Target, leucine-rich repeat-containing protein 8c from Amniota (possibly a single domain): MAFSHNKIEVLPSHLFLCNKIRYLDLSYNDIRFIPPEIGVLQSLQYFSITCNKVESLPDELYFCKKLKTLKIGKNSLSVLSPKIGNLLFLSYLDVKGNHFEILPPELGDCRALKRAGLVVEDALFETLPSDVREQMKAE

Starting antibody Fv: VH: QVQLVQSGAEVKKPGSSVKVSCKASGYTLALTQNHWVRQAPGQGLEWIGYIFAALDKIEYNQKFKDKATITADESTNTAYMELSSLRSEDTAVYYCARLPYYADYWGQGTLVTVSS VL: DIQMTQSPSTLSASVGDRVTITCSASSSVYEVHWYQQKPGKAPKLLIYTTKRLQSGVPARFSGSGSGTEFTLTISSLQPDDFATYYCHQDNYLPYTFGQGTKVEVK

The two are predicted to dock like this:
């Protein structure tokens, strides 16, 4: 499902009745809030909210255990939840262009996530513990 | 538009049980986490647990695991919490809540009084 | 379990005062939320994600902190602000609240 480059401000709750959705692209909209109902999308593998106005993510996002790609770049996020470590299949993560001061060490629990799949400012990457950084660079 | 309405106050004897209801309107309760929080008289807030009914997921604070049983009925859009083997220290106001992401929603609270 | 310890437990203040409430976590958390509660009412969110004001909350409220130390500040206390305030963490199970800070009229 792709709704990119629209002026969407609010997601309709009935979208989440389609729980077989594997691909959801909401990039380049005016979204401020992702409904917590996102957590019922148990087949979700790709989620993008790139270039929106999101200030925080619901905890329910981290119930989407099949996520491989998460694009949250160019928003207004200041904290990334340590629950990101629950996404064991995550192999691509874009957090660039937000207001993060640190990244959670639990990114090290995302064993499929390597440095090439992590889109982040270099200075922010250096806030991770050295063992996590070395793990991500190993191949 | 989102509203959580709880069942009324209960007075119970030690050793009995009570089931508190929390009916949601304005959203589908099963599609999010529904939390339970208690507040003993003159005391602070304690998190009891949550249910995410669509995922068959229930989490309890270990302190309440043998005291509270959280369930939901999707057909009536209602969450329940049953307290068993009531003792005087279980006297509290019990809240259901959809906890914050960018907004919070709380029921009005249900006073459960346990006295002989 | 992460214990959240607020200071002070009770605070007497006058309208116009600057009020500061602290919340100490027993181990690091990434963010806290602040609630206001008046007698006989459910808690009401003031600040989420450490520093973001809930819609309709006056600008005199602010939040700050990181790691184990967090602060709620009321820059100029108003009559509506006499209440009990709770910090809350939902970063790690079990979720926990501070014991509360009662702000009462001097």
């Amino acid at each position: 499902m792709a709704f990119s480059h629209n002026k969407i401000e609010v997601l309709p709750s009935h979208l989440f009745l389609c729980n077989k959705i594997r691909y959801l692209d909401l990039s380049y909209n005016d979204i401020r809030f992702i409904p917590p109902e996102i957590g019922v999308l148990q087949s979700l593998q790709y989620f993008s909210i790139t270039c929106n106005k999101v200030e925080s993510l619901p905890d329910e996002l981290y119930f989407c255990k099949k996520l491989k790609t998460l694009k949250i770049g160019k928003n207004s996020l200041s904290v990334l939840s340590p629950k990101i470590g629950n996404l064991l299949f995550l192999s691509y993560l874009d957090v660039k262009g937000n207001h993060f001061e640190i990244l959670p060490p639990e990114l090290g629990d995302c064993r499929a996530l390597k440095r090439a799949g992590l889109v982040v400012e270099d200075a922010l990457f250096e806030t991770l513990p050295s063992d996590v950084r070395e793990q991500m660079k190993a191949e | 538009q989102v509203q959580l309405v709880q069942s009324g106050a209960e007075v119970k004897k030690p050793g009995s049980s009570v089931k508190v209801s929390c009916k949601a309107s304005g959203y589908t309760l099963a599609l999010t986490q529904n939390h339970w929080v208690r507040q003993a008289p003159g005391q602070g807030l304690e998190w009891i647990g949550y249910i995410f009914a669509a995922l068959d997921k229930i989490e309890y604070n270990q302190k309440f695991k043998d005291k509270a049983t959280i369930t939901a009925d999707e057909s009536t859009n209602t969450a329940y919490m049953e307290l068993s083997s009531l003792r005087s220290e279980d006297t509290a106001v019990y809240y259901c809540a959809r906890l914050p992401y960018y907004a919070d929603y709380w029921g009005q609270g249900t006073l459960v009084t346990v006295s002989s | 379990d992460i214990q959240m310890t607020q200071s002070p437990s009770t605070l007497s203040a006058s309208v116009g005062d600057r009020v500061t409430i602290t919340c100490s976590a027993s181990s690091s958390v990434y963010e806290v939320h602040w609630y206001q509660q008046k007698p006989g009412k459910a808690p009401k969110l003031l600040i989420y994600t450490t520093k973001r004001l809930q819609s309709g909350v006056p600008a005199r409220f602010s939040g700050s902190g990181s790691g184990t130390e967090f602060t709620l500040t009321i820059s100029s206390l108003q009559p509506d602000d006499f209440a009990t305030y709770y910090c809350h963490q939902d970063n790690y199970l079990p979720y926990t609240f501070g014991q509360g800070t009662k702000v009462e009229v001097k």

The site spanned helices and loops of the target. It included an exposed nonpolar stretch around Val40 and Phe63, the acidic residues Glu37, Asp59 and Glu60, a loop surface around Phe33 and Ser56, and a proline-rich area around Pro82 and Pro104. The heavy chain (HC) covered most of this, while the light chain (LC) reached the proline-rich area and the target's Glu55 and Lys83.

Below, binder residues carry HC or LC, and residues without a chain label belong to the target. Numbering runs sequentially along each chain and follows no antibody scheme. Nothing was assayed, so all structures and effects on binding are a model's predictions. Each round was built on, and compared with, the working design, meaning the best one up to that point.

Round 1 introduced HC K57V in CDR-H2, which outperformed the starting design in silico. HC Lys57 had packed against the target's Phe63, whereas the valine made no steady contact in this model. Elsewhere, HC Pro100 met Pro36, HC Leu31 left Glu37, LC Tyr92 left Pro82, and a backbone hydrogen bond to Lys83 passed from LC Asp90 to LC Asn91. These shifts did not clearly explain the gain, though a small nonpolar residue may suit the edge of an aromatic patch better than a flexible, charged one. The change was kept.

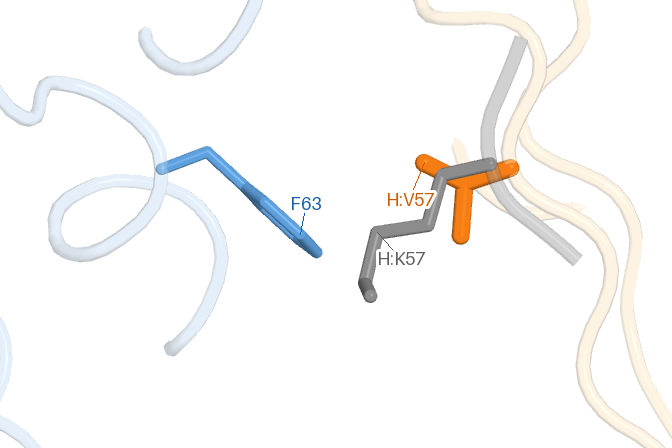
HC K57V beside the target's Phe63, with the old side chain in gray, the new one in orange and target residues in blue. These views use one predicted model apiece and draw its polar contacts as dashes; the text goes by what most predictions agree on, which may be fewer bonds.

Round 2 paired HC A103H in CDR-H3 with LC E31S in CDR-L1, and the calculation favored the result. HC position 103 had no steady target contact as either residue. LC Glu31 had none either, but the serine packed against Val79. HC Gln33 gained hydrogen bonds to Asp59 and Glu60, and HC Leu31 returned to Glu37, while HC Pro100 left Pro36 and LC Tyr30 left Ser81. Removing a carboxylate near an acid-rich surface may have helped, but neither change was tested alone. Both entered the working design.

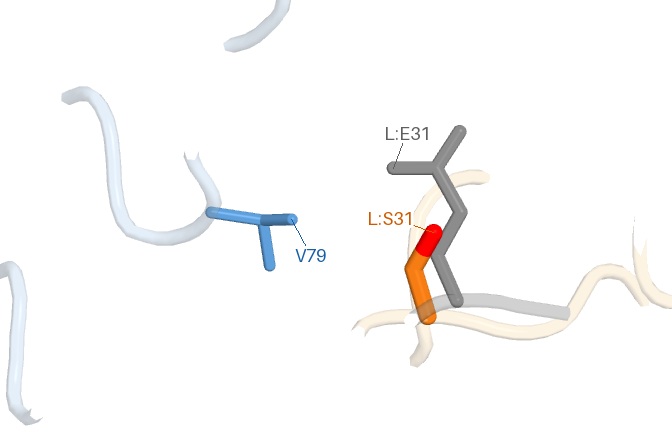
LC E31S with the target's Val79.

In round 3, LC R52K in CDR-L2 left the computed standing about the same. The arginine had packed on Glu55 and hydrogen-bonded to Ser78 and the backbone of Ser76. Lysine retained the positive charge and the packing but lost those bonds, suggesting that they contributed little. The arginine stayed.

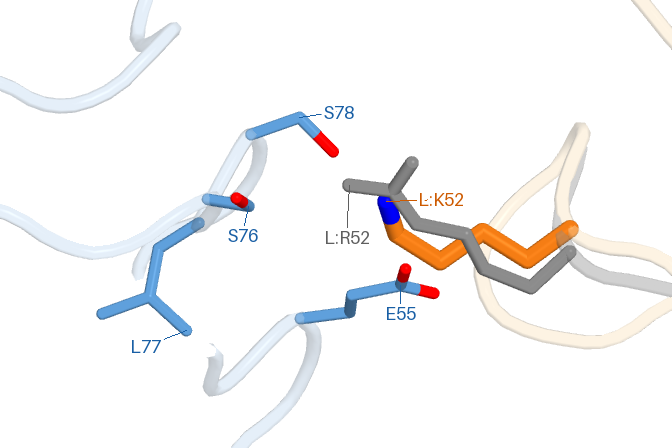
LC R52K with the target's Glu55, Ser76, Leu77 and Ser78.

Round 4 tried HC Y102P in CDR-H3, which the calculation neither favored nor disfavored. Proline packed on Phe33 as tyrosine had, and LC Arg52 lost its bond to Ser78. This contact apparently did not require an aromatic partner. The change was not adopted.

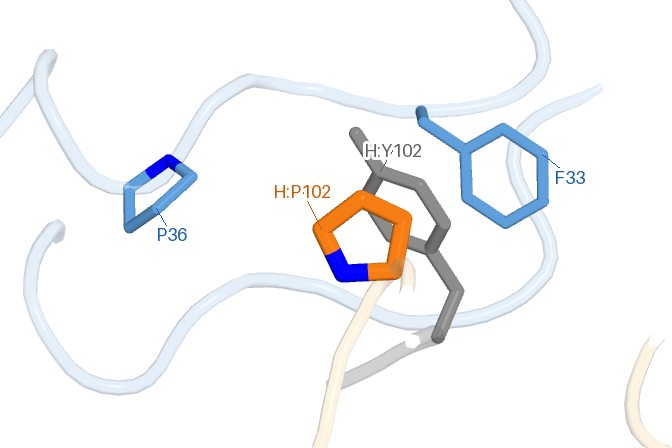
HC Y102P with the target's Phe33 and Pro36.

HC Y101N, one position earlier in that loop, came in round 5 and performed on a par with the working design in silico. The tyrosine had lain across Phe33, Ile34, Ser56, Leu57 and Pro58, hydrogen-bonding to the backbone of Ile34 and Ser56. Asparagine only grazed Ser56 and Leu57. The contacts did not explain why so extensive a loss cost so little, and the tyrosine was retained.

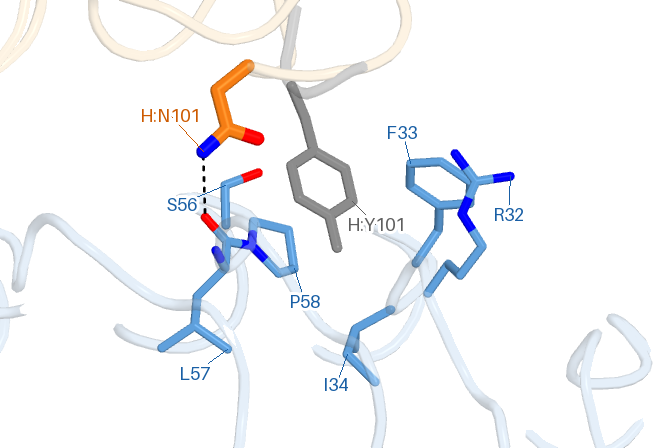
HC Y101N with the target's Arg32, Phe33, Ile34, Ser56, Leu57 and Pro58.

Round 6 made the CDR-H2 change HC F52V, which underperformed by a wide margin in silico. The phenylalanine ring had spanned Gly39, Val40, Glu60 and Phe63, while valine reached only Phe63. HC Gln33 also lost its hold on Asp59 and Phe63, HC Tyr101 stopped packing on Ile34, and LC Asp90 came close to the like-charged Asp59. A short, branched side chain probably could not stand in for a flat ring between these helical residues, and its neighbors shifted as well. The change was dropped.

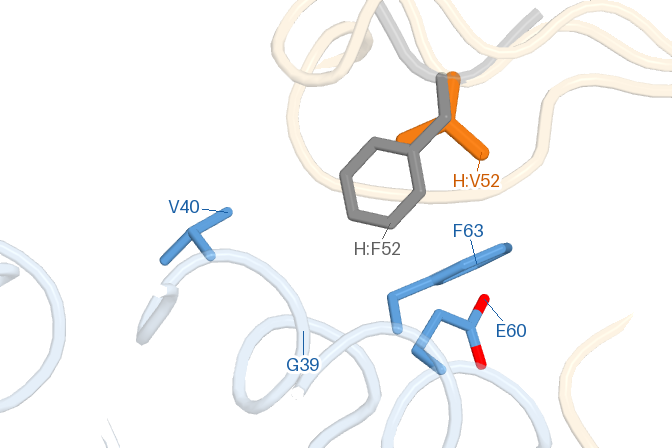
HC F52V with the target's Gly39, Val40, Glu60 and Phe63.

Round 7 combined HC Q33Y in CDR-H1 with HC Y102P, and the calculation strongly disfavored the pair. HC Gln33 had hydrogen-bonded to Asp59, bonded through backbone to Glu60, and packed on Glu60 and Phe63. The variant could not be placed reliably on the target, so its contacts were unknown. Since the proline alone had been neutral on the same design, the tyrosine was the likelier cause, perhaps being too bulky for the space. Neither was kept.

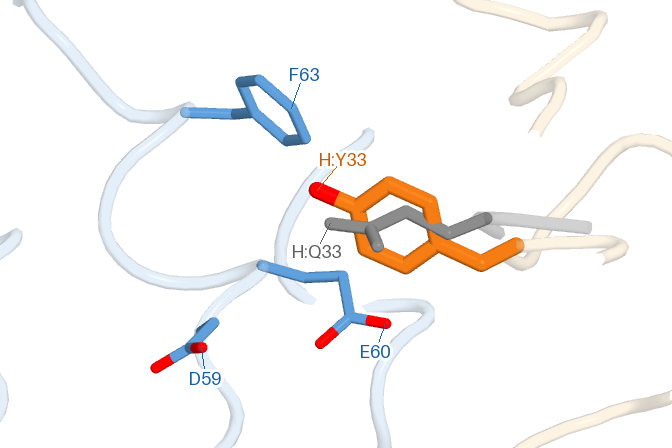
HC Q33Y with the target's Asp59, Glu60 and Phe63.

At the same CDR-H1 position, round 8 tested HC Q33I, which outperformed the working design in silico. Isoleucine preserved the backbone hydrogen bond to Glu60 and the packing on Glu60 and Phe63. It gave up the bond to Asp59, and LC Asp90 moved near that acid. A compact nonpolar side chain against Phe63 seemingly mattered more than the polar contact. The change was carried forward.

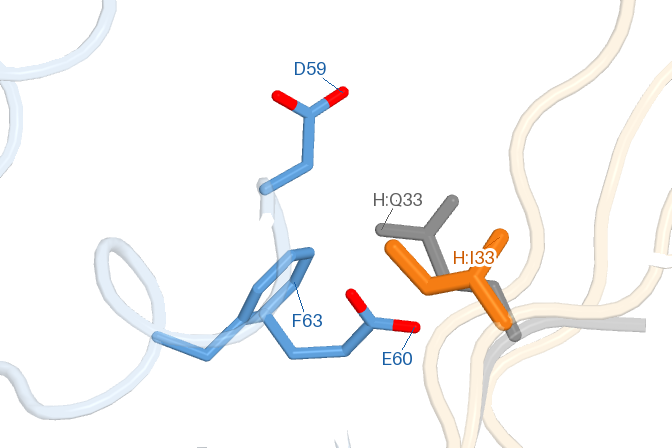
HC Q33I with the target's Asp59, Glu60 and Phe63.

Round 9 brought HC Y102E and no appreciable difference in the calculation. Glutamate still packed on Phe33, presumably through its methylene groups, while LC Tyr95 lost its hydrogen bond to Lys83. As with proline, the position appeared tolerant of very different chemistry. The working design was unaltered.

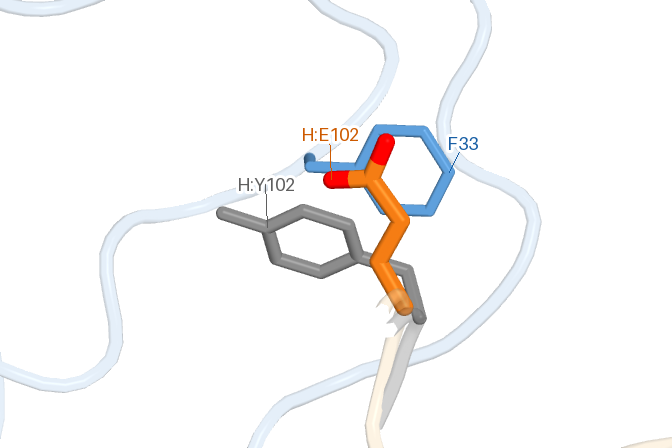
HC Y102E with the target's Phe33.

With LC Y30T in CDR-L1, round 10 came out about even in silico. The tyrosine had covered Pro82, Ile102 and Pro104, but threonine touched only Pro82. LC Thr49 left Val79, and LC Lys51 formed a salt bridge with Glu101, which may have offset the lost packing. The change was set aside.

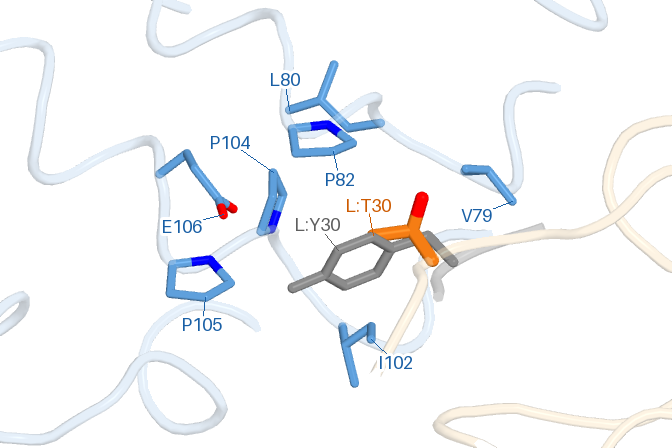
LC Y30T with the target's Val79, Leu80, Pro82, Ile102, Pro104, Pro105 and Glu106.

Round 11 joined HC I33D to the framework change LC Y48F, and this variant underperformed severely in silico. No dependable binding pose emerged. HC Ile33 had sat against Glu60 and Phe63, whereas LC Tyr48 had only brushed Phe33, Glu55 and Ser56. An aspartate beside Asp59 and Glu60 would be expected to repel them and to pack poorly on Phe63. That made it the more plausible cause, although the changes were not separated. Both were discarded.

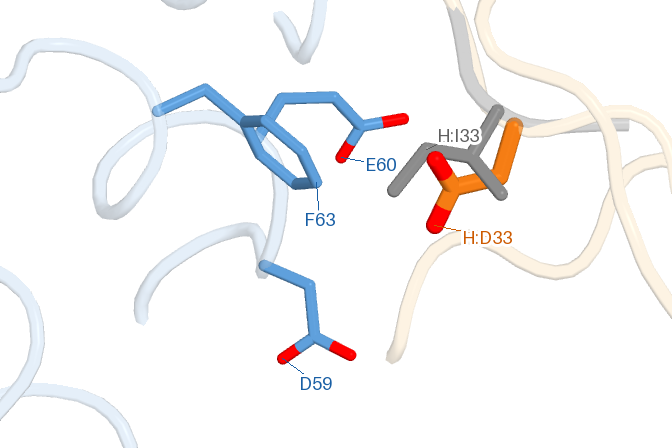
HC I33D, laid onto the earlier design's pose, with the target's Asp59, Glu60 and Phe63.

In round 12, HC Y50G in CDR-H2 was heavily disfavored by the calculation. The tyrosine had packed on Phe63, and glycine made no steady contact. LC Tyr95 also lost its bond to Lys83. Removing the ring probably opened a gap beside Phe63, and glycine may have loosened the start of the loop. The tyrosine remained.

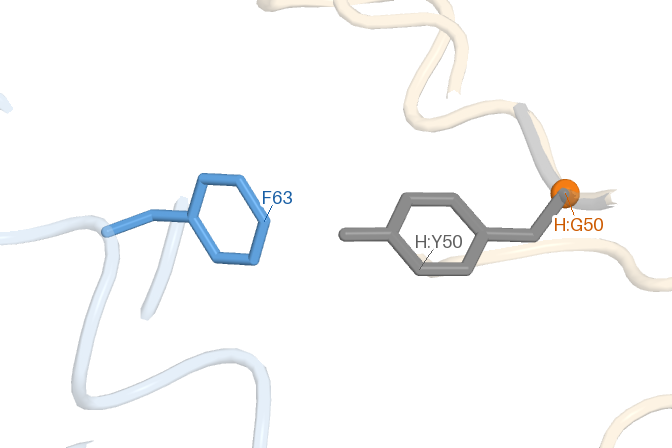
HC Y50G with the target's Phe63.

Round 13 made HC L31R and HC F52H together, and the pair roughly matched the working design in silico. Arginine packed on Glu37 and Val40 as leucine had. Histidine kept Phe63 but lost Gly39, Val40 and Glu60, and the bond from LC Tyr95 to Lys83 disappeared. Valine at HC position 52 had lost the same packing with a far worse result, so that loss alone could not account for both outcomes. Histidine's flat ring may have been an adequate substitute, or the arginine's charge near Glu37 may have compensated. Neither change was taken up.

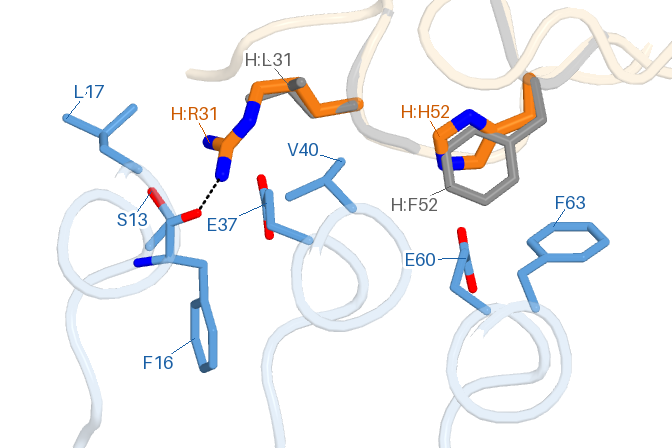
HC L31R and HC F52H with the target's Ser13, Phe16, Leu17, Glu37, Val40, Glu60 and Phe63.

Round 14 applied HC Y102P to the design that now carried HC Ile33, and the calculation was indifferent to it. Proline again took over the packing on Phe33, supporting the view that it had not driven the result of round 7. It was not retained.

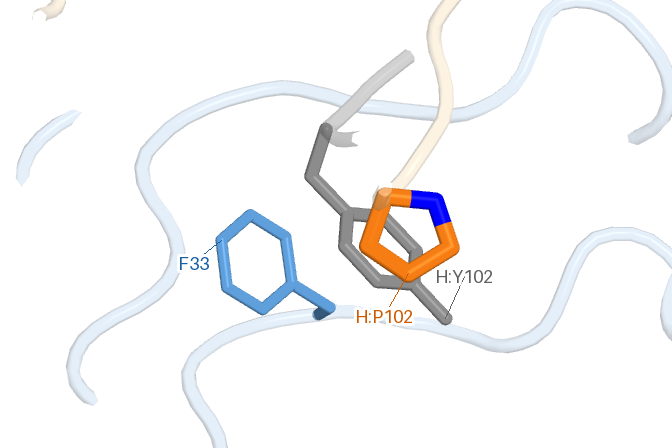
HC Y102P with the target's Phe33.

For LC R52G in round 15, the computed outcome was essentially unchanged. Glycine gave up the arginine's contacts with Glu55, Ser76 and Ser78, while LC Tyr30 picked up Pro105. Together with the lysine variant, this suggested that these polar contacts were dispensable, perhaps because water could replace them. The working design kept its arginine.

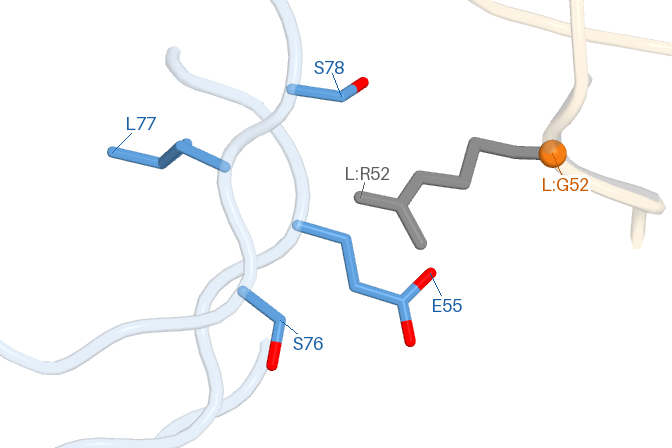
LC R52G with the target's Glu55, Ser76, Leu77 and Ser78.

Round 16 tested HC L55Y in CDR-H2, which underperformed in silico. Leucine had packed on Gln42 and Phe63. Tyrosine kept that packing, reached Gly39, and hydrogen-bonded to the backbone of Gly39 and Phe63. However, HC Tyr50 lost Phe63, HC Phe52 lost Gly39, and LC Asn91 lost Pro82. The larger ring seemed to gain its contacts by displacing more useful neighbors, and the change was rejected.

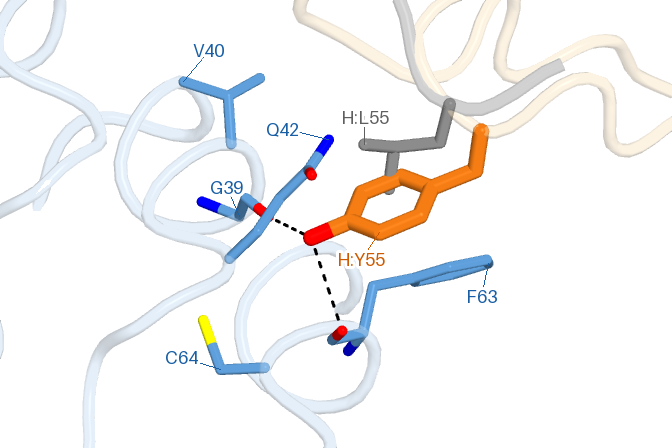
HC L55Y with the target's Gly39, Val40, Gln42, Phe63 and Cys64.

The best design overall was the one from round 8, carrying HC Q33I, HC K57V, HC A103H and LC E31S. It far outperformed the start in silico, and its interface was predicted with confidence. In this last model, HC Val57 did pack on Phe63.

Final design: VH: QVQLVQSGAEVKKPGSSVKVSCKASGYTLALTINHWVRQAPGQGLEWIGYIFAALDVIEYNQKFKDKATITADESTNTAYMELSSLRSEDTAVYYCARLPYYHDYWGQGTLVTVSS VL: DIQMTQSPSTLSASVGDRVTITCSASSSVYSVHWYQQKPGKAPKLLIYTTKRLQSGVPARFSGSGSGTEFTLTISSLQPDDFATYYCHQDNYLPYTFGQGTKVEVK

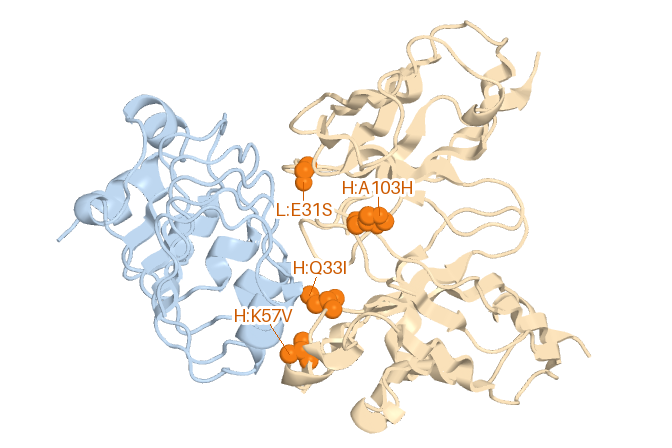
The whole final complex, with the target in pale blue, the binder in pale orange and the side chains that differ from the start as orange spheres.

Overall, the predictions favored a close-fitting, largely nonpolar cluster around the target's Phe63, extending to Gly39, Val40 and Glu60. They preferred isoleucine at HC 33, tyrosine at HC 50, a flat ring such as phenylalanine at HC 52, leucine over tyrosine at HC 55, and valine over lysine at HC 57. Serine at LC 31, facing Val79, and histidine at HC 103 were favored as a pair. HC 101, HC 102, LC 30 and LC 52 tolerated the substitutions tried, even where contacts were lost. The predictions argued against cutting HC 50 or HC 52 down to a small side chain, against crowding the cluster with added bulk at HC 55 or probably HC 33, and most likely against placing an acid beside the target's Asp59 and Glu60.